# Substitutions in a minibinder against ZntR

The target is ZntR, a bacterial helix-turn-helix transcriptional regulator.

Target sequence: MRISEVAKAADVGVETVRFYERRGLIRQPMRPANGGFRSYPETVVLQIRFIREAQELGFSLGEIEDLLSLRSEPDTDCGKIRLRALAKRDDVDFKIKRLRRIRATLTKLIDACPGKGALEYCSIIEAMEPSARVDAEPGGTNGKRRNGRS

Starting 78-residue minibinder: SEEKRQRIQRRLGRIDDRLDAKAREAQRKLDEAERLEEEGEAKDPARNRRKIRFYKRLIKQIYKPVDVIEEILEKLEQ

Predicted complex (target, then binder):
């Protein structure tokens, strides 16, 4: 297959195929002796699809290079691949925990906001301001809860 | 003639191969600069970011003539 045919079959741009070649994720075939175009084996389409799917699962290109290296070793067992997947799942679990904390914070800020009024009394805006908070409350509270974070 | 066509193909192929080698070298330097940026290990972060932009531009420029050469090589195939 020509590089353009590989790109089309894998649903990527030619620049993506060239990037994977430069990064060593796919092998660049030898040019024929007559100086014509490089001929790619059809298995390269499957390799590109594997790289794309692994990226969708959150593997970095370095981690994908490691996965591809393991697959090419004659004595690789599934246990080595499983360890990489477990580590990736742990990374994802950590991100989920962080996102849950962010969601909980946003929920509290939204629940404390009446949905109207001057922006200077908006608990959401106040929570995002970078400076240390000084006591700027007027002589009576407007009943809006403000986060006492720092 | 067939002999002239084959000489042109071999010459264009060699030029294309040299450009590919330059792109791979630039990619290795870009990967190292990006690693240093991501890990916060750059000794001079502003200079390192300039390296990243430079090598990204260089790779794009290398592939402009590569695209032209590959089109010509495709036309020369029957």

The site is rich in arginine. Target Arg18, Phe19, Arg22 and Arg23 are helical, while Arg2, Gln28, Arg31, Asn34, Gly35, Phe37 and Arg38 lie in loops. Binder helix 1 runs from target Asn34 and Gly35 to Arg23, and helix 2 meets target Arg18, Arg22, Arg2 and Phe37.

All structures and outcomes here are computed, and no binding has been measured. Each round modifies the best design so far and is compared with it, and only predicted improvements are carried forward.

## Round 1: D31E/Y63W

If D31E/Y63W is applied, predicted binding falls sharply. Originally, Asp31 on helix 1 forms a salt bridge with target Arg23, while Tyr63 on helix 2 lies against target Arg18 and hydrogen bonds to Arg22. The variant cannot be placed reliably, so either the longer acid or the bulkier ring, which lacks a hydroxyl, could be responsible.

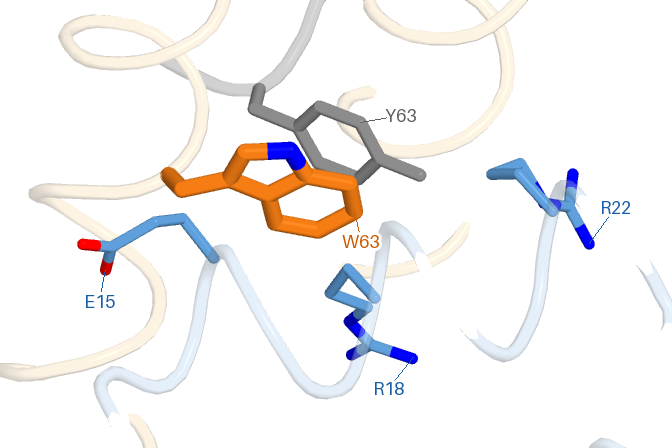
Y63W with target Glu15, Arg18 and Arg22, showing the old side chain in gray, the new in orange and target residues in blue. In every panel, a dashed line is a polar contact in that particular model; some don't hold up in repeat predictions, and the text doesn't count them.

## Round 2: D20E

D20E is expected to improve binding. On helix 1, Glu20 keeps the aspartate's hydrogen bond to target Gln28 and adds a salt bridge to Arg38, probably because the extra methylene extends its reach. Binder Glu74 stops packing against target Arg2. D20E is carried forward.

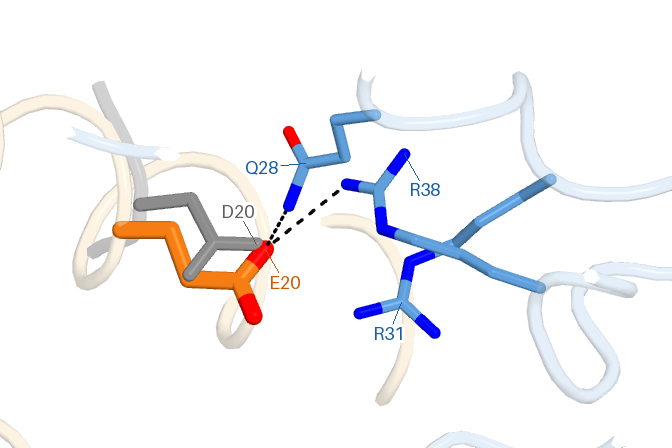
D20E with target Gln28, Arg31 and Arg38.

## Round 3: E77H

Predicted affinity after E77H stands about level with that of the best design so far. At the end of helix 2, histidine rests on target Phe37 as glutamate does and adds a hydrogen bond to Arg2, with no evident benefit.

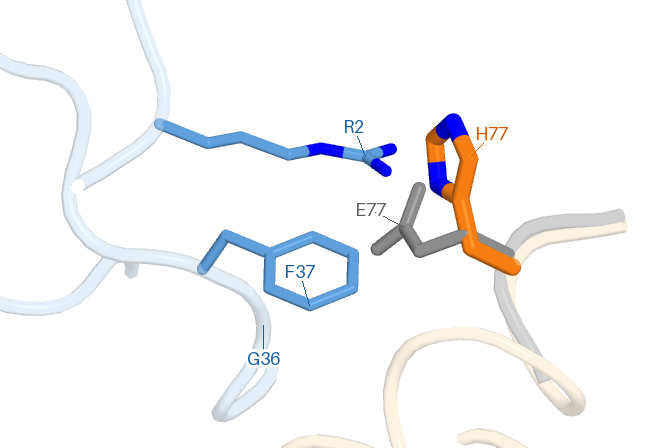
E77H with target Arg2, Gly36 and Phe37.

## Round 4: I59D/E70I

In the I59D/E70I variant, the modelled interaction is greatly weakened. Beforehand, these helix 2 residues only graze the target, Ile59 at Arg22 and Glu70 at Arg18 and Phe37. The variant has no dependable placement, and such light contacts do not explain the loss.

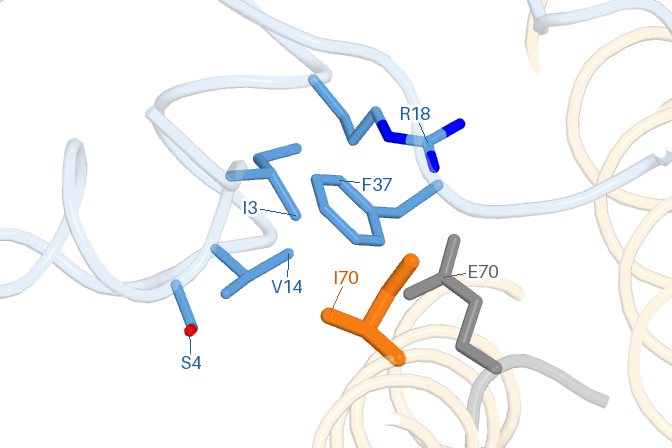
E70I with target Ile3, Ser4, Val14, Arg18 and Phe37.

## Round 5: Q27D

With Q27D, predicted binding stays essentially flat. Gln27 on helix 1 touches target Phe19, Arg22 and Arg23 and hydrogen bonds to Arg22. Aspartate forms salt bridges with both arginines but leaves Phe19, and binder Arg24 loses its hydrogen bond to target Gln28. Gains and losses may cancel.

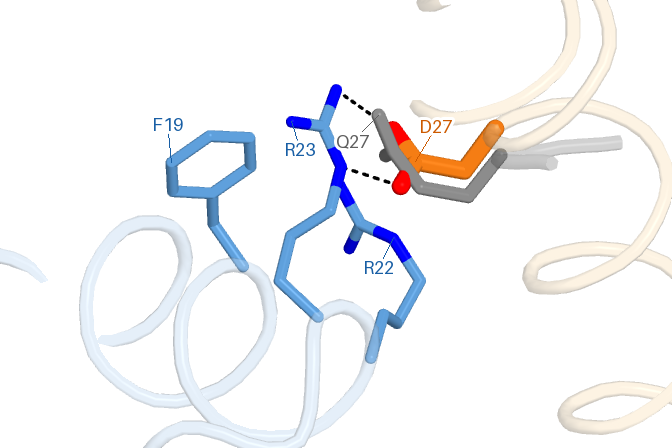
Q27D with target Phe19, Arg22 and Arg23.

## Round 6: Q27W

Q27W is expected to weaken binding. Of the glutamine's contacts, tryptophan keeps only the packing against target Arg22. Binder Arg24 and Asp31 also lose contacts, although helix 2 gains some. The large ring seems a poor match for a position that pairs a polar group with arginine.

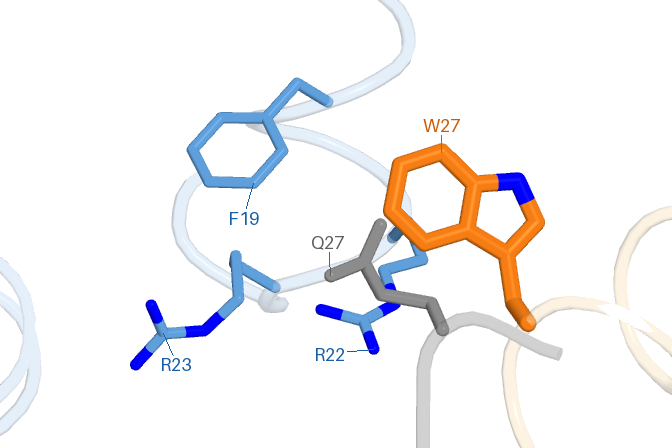
Q27W with target Phe19, Arg22 and Arg23.

## Round 7: R10F/I59Q

Computed affinity after R10F/I59Q stands below that of the best design so far. Arg10 on helix 1 lies against target Asn34, whereas phenylalanine only skims that loop. Binder Gln59 gains packing and a hydrogen bond with target Arg22. The looser loop contact may outweigh this, but the effects are not separated.

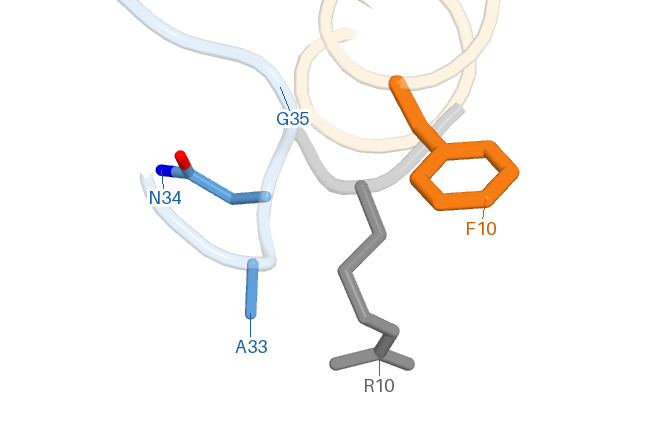
R10F with target Ala33, Asn34 and Gly35.

## Round 8: E70Q/E74Q

In the E70Q/E74Q variant, the predicted interaction is preserved. Binder position 70 remains at the margin of target Arg18 and Phe37. Binder Gln74 stays on Phe37 but gives up the salt bridge to target Arg2, suggesting that this charge pair is dispensable.

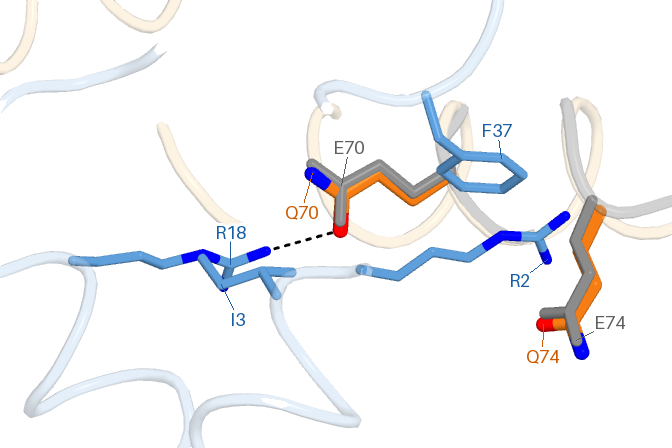
E70Q/E74Q with target Arg2, Ile3, Arg18 and Phe37.

## Round 9: V66Q

If V66Q is applied, computed binding drops steeply. Val66 on helix 2 scarcely reaches target Arg18, while glutamine packs against it and hydrogen bonds to Arg22. Meanwhile, binder Glu20 loses its salt bridge to target Arg38, and binder Gln27 loses its Phe19 contact and Arg22 hydrogen bond. The new contacts apparently come at the expense of more useful ones.

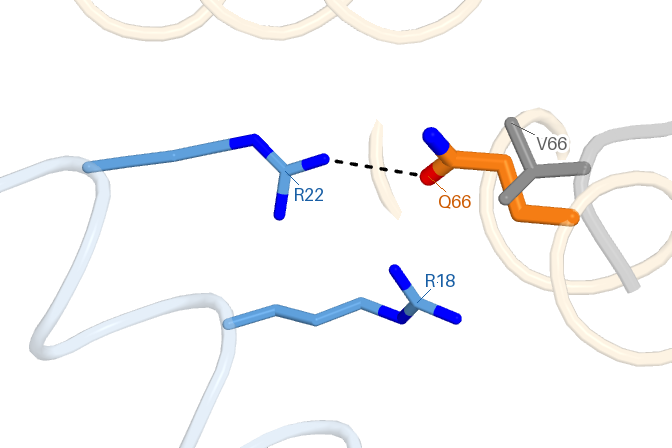
V66Q with target Arg18 and Arg22.

## Round 10: L73D/E74S

L73D/E74S is expected to reduce binding. On helix 2, Asp73 retains the leucine's contact with target Phe37 and takes over the Arg2 salt bridge, while Ser74 holds neither partner. Helix 1 contacts also rearrange, with Gln27 leaving target Phe19 and Arg23. Given round 8, altered packing is a likelier cause than lost charge at position 74.

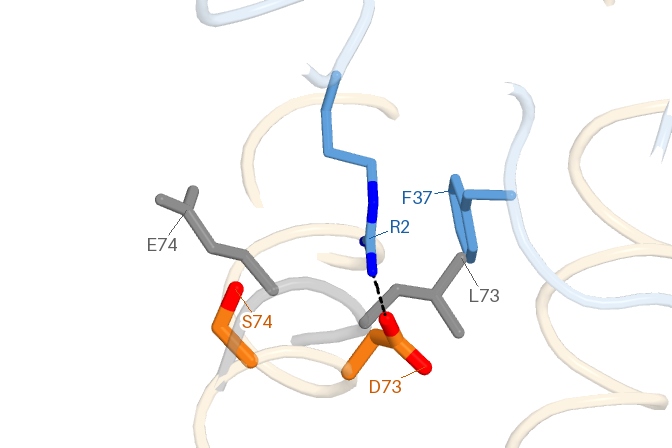
L73D/E74S with target Arg2 and Phe37, the old binder laid onto the new pose.

## Round 11: Q9M/D16Q

Predicted affinity after Q9M/D16Q stands above that of the best design so far. On helix 1, Met9 rests on target Gly35 as glutamine does, and Gln16 replaces a salt bridge to target Arg31 with a hydrogen bond. Binder Gly13 and Arg24 lose hydrogen bonds, so the contacts leave the gain unexplained. Both substitutions are carried forward.

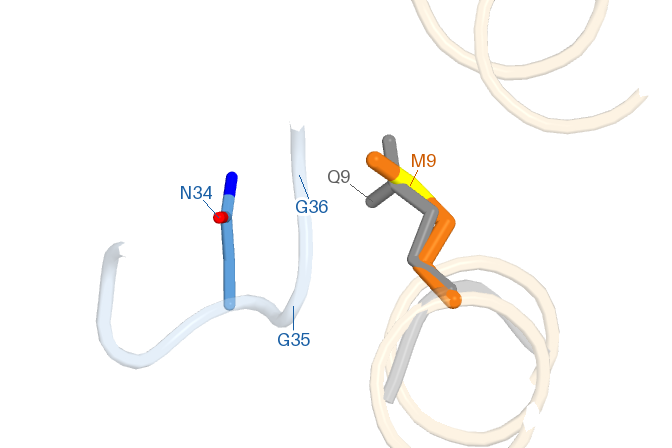
Q9M with target Asn34, Gly35 and Gly36.

## Round 12: R24F/E37D

In the R24F/E37D variant, the modelled interaction is strengthened. On helix 1, Arg24 touches only target Arg22, whereas Phe24 spreads across Glu21, Arg22 and Gln28. Broader packing and less positive charge beside an arginine plausibly help. Binder position 37 makes no stable contact in either form, though an indirect contribution is possible. Both substitutions are kept.

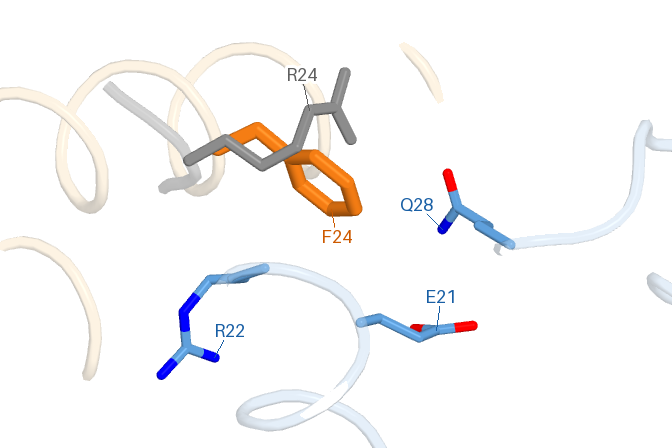
R24F with target Glu21, Arg22 and Gln28.

## Round 13: Q27E

With Q27E, predicted binding holds roughly steady. Glutamate retains the packing against target Phe19, Arg22 and Arg23 and forms salt bridges with both arginines, while binder Ile59 slips off Arg22. As in round 5, negative charge here offers no apparent advantage.

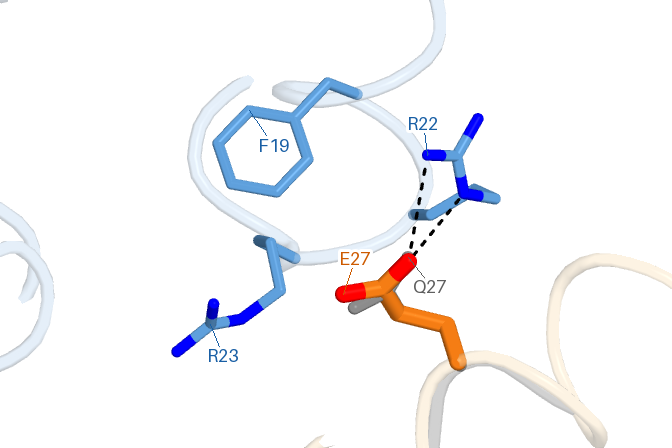
Q27E with target Phe19, Arg22 and Arg23.

## Round 14: R10H/A23L

R10H/A23L is expected to weaken binding greatly. Binder His10 keeps the arginine's contact with target Asn34. Further along helix 1, Ala23 brushes target Arg22, but leucine finds no lasting partner. Binder Glu20 and Glu70 even gain contacts, so the interface offers no clear explanation.

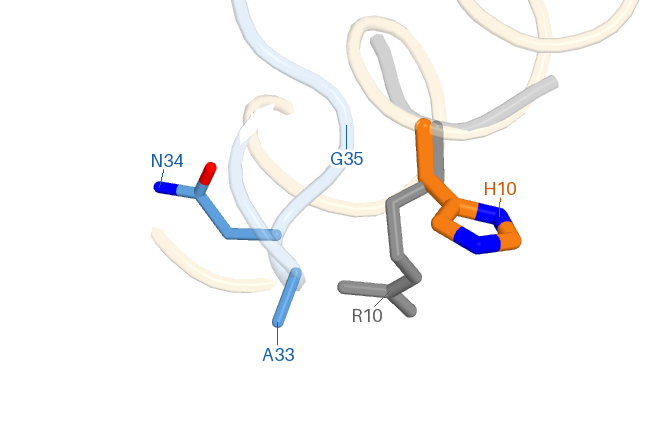
R10H with target Ala33, Asn34 and Gly35.

## Round 15: K4R/Q27E

Computed affinity after K4R/Q27E is about level with that of the best design so far. Neither residue at position 4 of helix 1 engages the target steadily. Binder Glu27 lies against target Arg22 and Arg23 and forms a salt bridge with Arg22, but loses Phe19. Alongside round 13, this suggests that K4R has little effect.

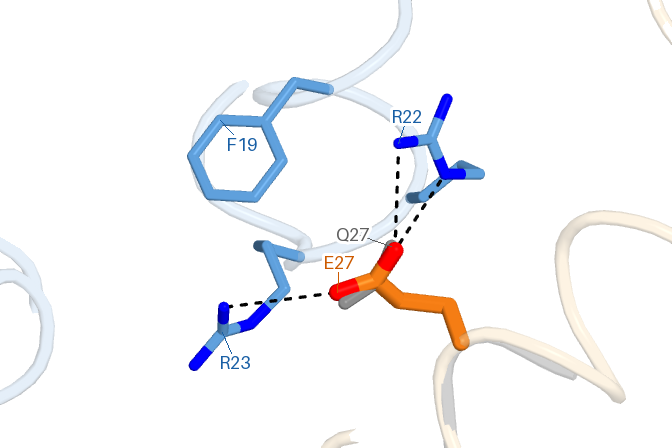
Q27E with target Phe19, Arg22 and Arg23.

## Round 16: G13A/F24R

In the G13A/F24R variant, the predicted interaction is weakened. In the best design so far, the backbone of Gly13 on helix 1 hydrogen bonds to target Arg31; alanine instead packs against Arg31 and Gly35. Restoring binder Arg24 removes the packing against target Glu21 and Gln28. This fits a preference for Phe24, but either substitution could contribute.

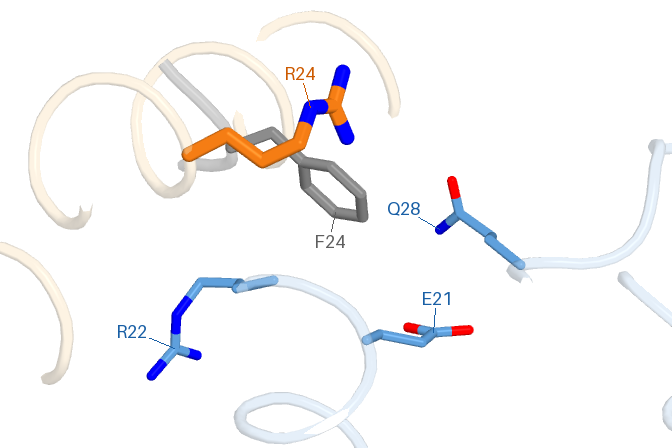
F24R with target Glu21, Arg22 and Gln28.

## Round 17: F24A/Y63D

If F24A/Y63D is applied, predicted binding goes down. Binder Ala24 hardly reaches target Arg22, and Asp63 exchanges the tyrosine's packing and hydrogen bond for a salt bridge to that arginine. Binder Glu20 switches from target Gln28 and Arg38 to Arg18 and Arg22, close to the like charge of target Glu21. The added salt bridges seem unable to replace the two rings.

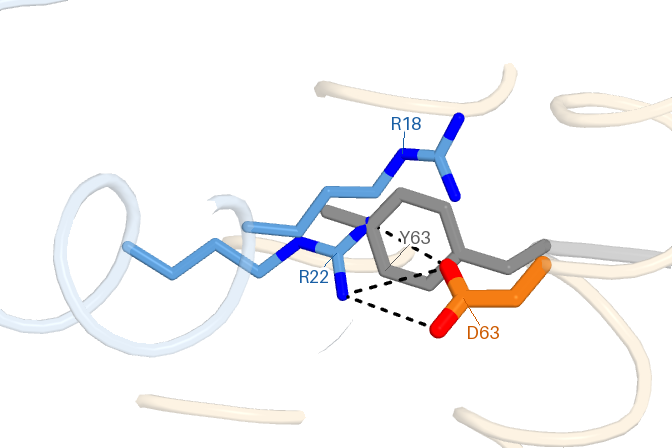
Y63D with target Arg18 and Arg22.

## Round 18: E20D/Q27I

E20D/Q27I is expected to weaken binding severely. No reliable complex emerges, so the new contacts are unknown. Round 2 suggests that the shorter Asp20 forfeits the salt bridge to target Arg38, and the Ile27 side chain cannot hydrogen bond to target Arg22. Both losses may matter.

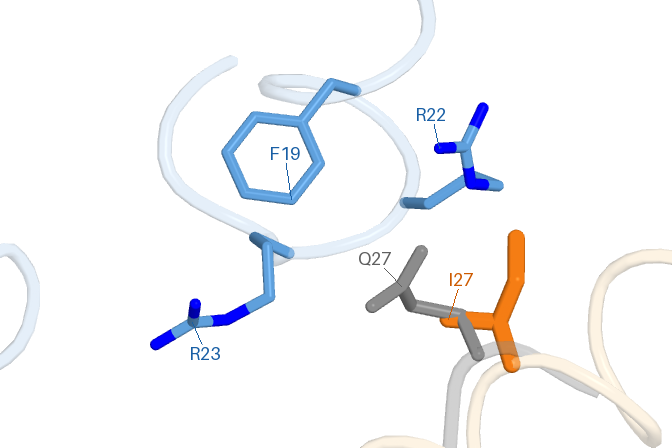
Q27I with target Phe19, Arg22 and Arg23, the variant laid onto the earlier design's pose.

## Round 19: G13W/I59W

Predicted affinity after G13W/I59W stands far below that of the best design so far. Binder Trp13 trades the backbone hydrogen bond for packing against target Arg31 and Gly35 through Phe37, while Trp59 touches target Arg18 as well as Arg22. The binder shifts, and its Arg10, Gln16 and Phe24 lose contacts, suggesting that the original arrangement cannot accommodate the added bulk.

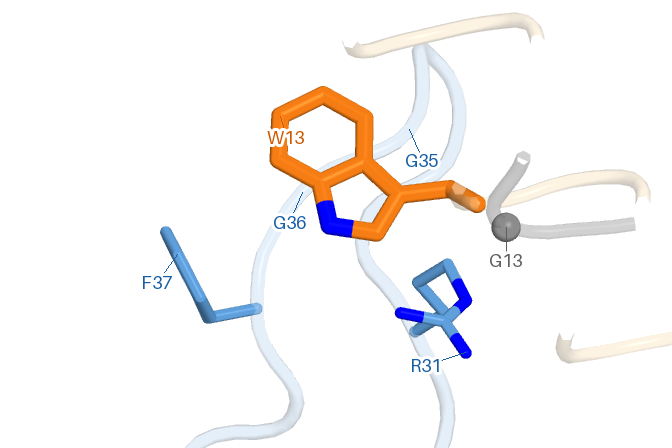
G13W with target Arg31, Gly35, Gly36 and Phe37.

## The final design

The best design overall comes from round 12 and carries Q9M/D16Q/D20E/R24F/E37D. Its predicted binding is far better than that of the starting design, and its interface is modelled with confidence.

Final sequence: SEEKRQRIMRRLGRIQDRLEAKAFEAQRKLDEAERLDEEGEAKDPARNRRKIRFYKRLIKQIYKPVDVIEEILEKLEQ

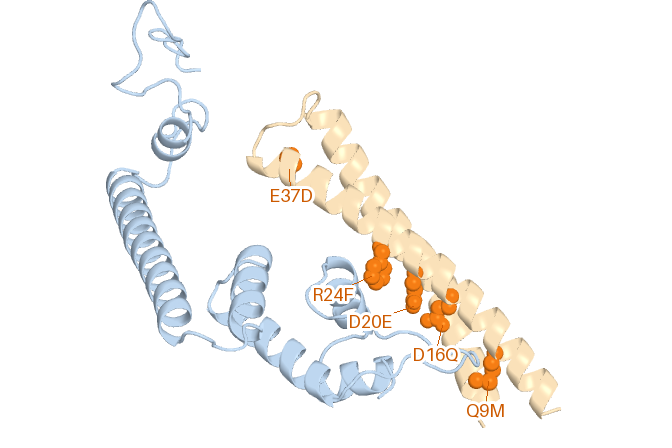
The final complex, with the target in pale blue, the binder in pale orange and side chains that differ from the start as orange spheres.

## What ZntR wants from a binder

The predictions favor acids that reach the target's arginines, combined with aromatic packing around target Arg22. On helix 1, the clearest preference is for glutamate over aspartate at position 20, where it reaches both target Gln28 and Arg38. Binder Asp17 pairs with target Arg31 and Arg38, and binder Asp31 with target Arg23. Binder Arg10, Gly13 and Gln16 hold the target loop at Asn34 and Arg31. Position 27 accepts glutamine or either acid. Phe24 and the Met9/Gln16 pair are favored, although each substitution is tested only in combination.

On helix 2, the favored design sets Ile59 and Tyr63 against target Arg22, pairs Asp67 with target Arg18, and covers target Phe37 with Leu73, Glu74 and Glu77. The charges at binder positions 70, 74 and 77 appear optional.

The predictions disfavor tryptophan at binder position 27 and glutamine in place of Val66. Paired substitutions also caution against adding bulk at 13 and 59, or removing the rings at 24 and 63. Even on this arginine-rich surface, an extra salt bridge or hydrogen bond often brings no predicted gain, particularly when it displaces existing contacts.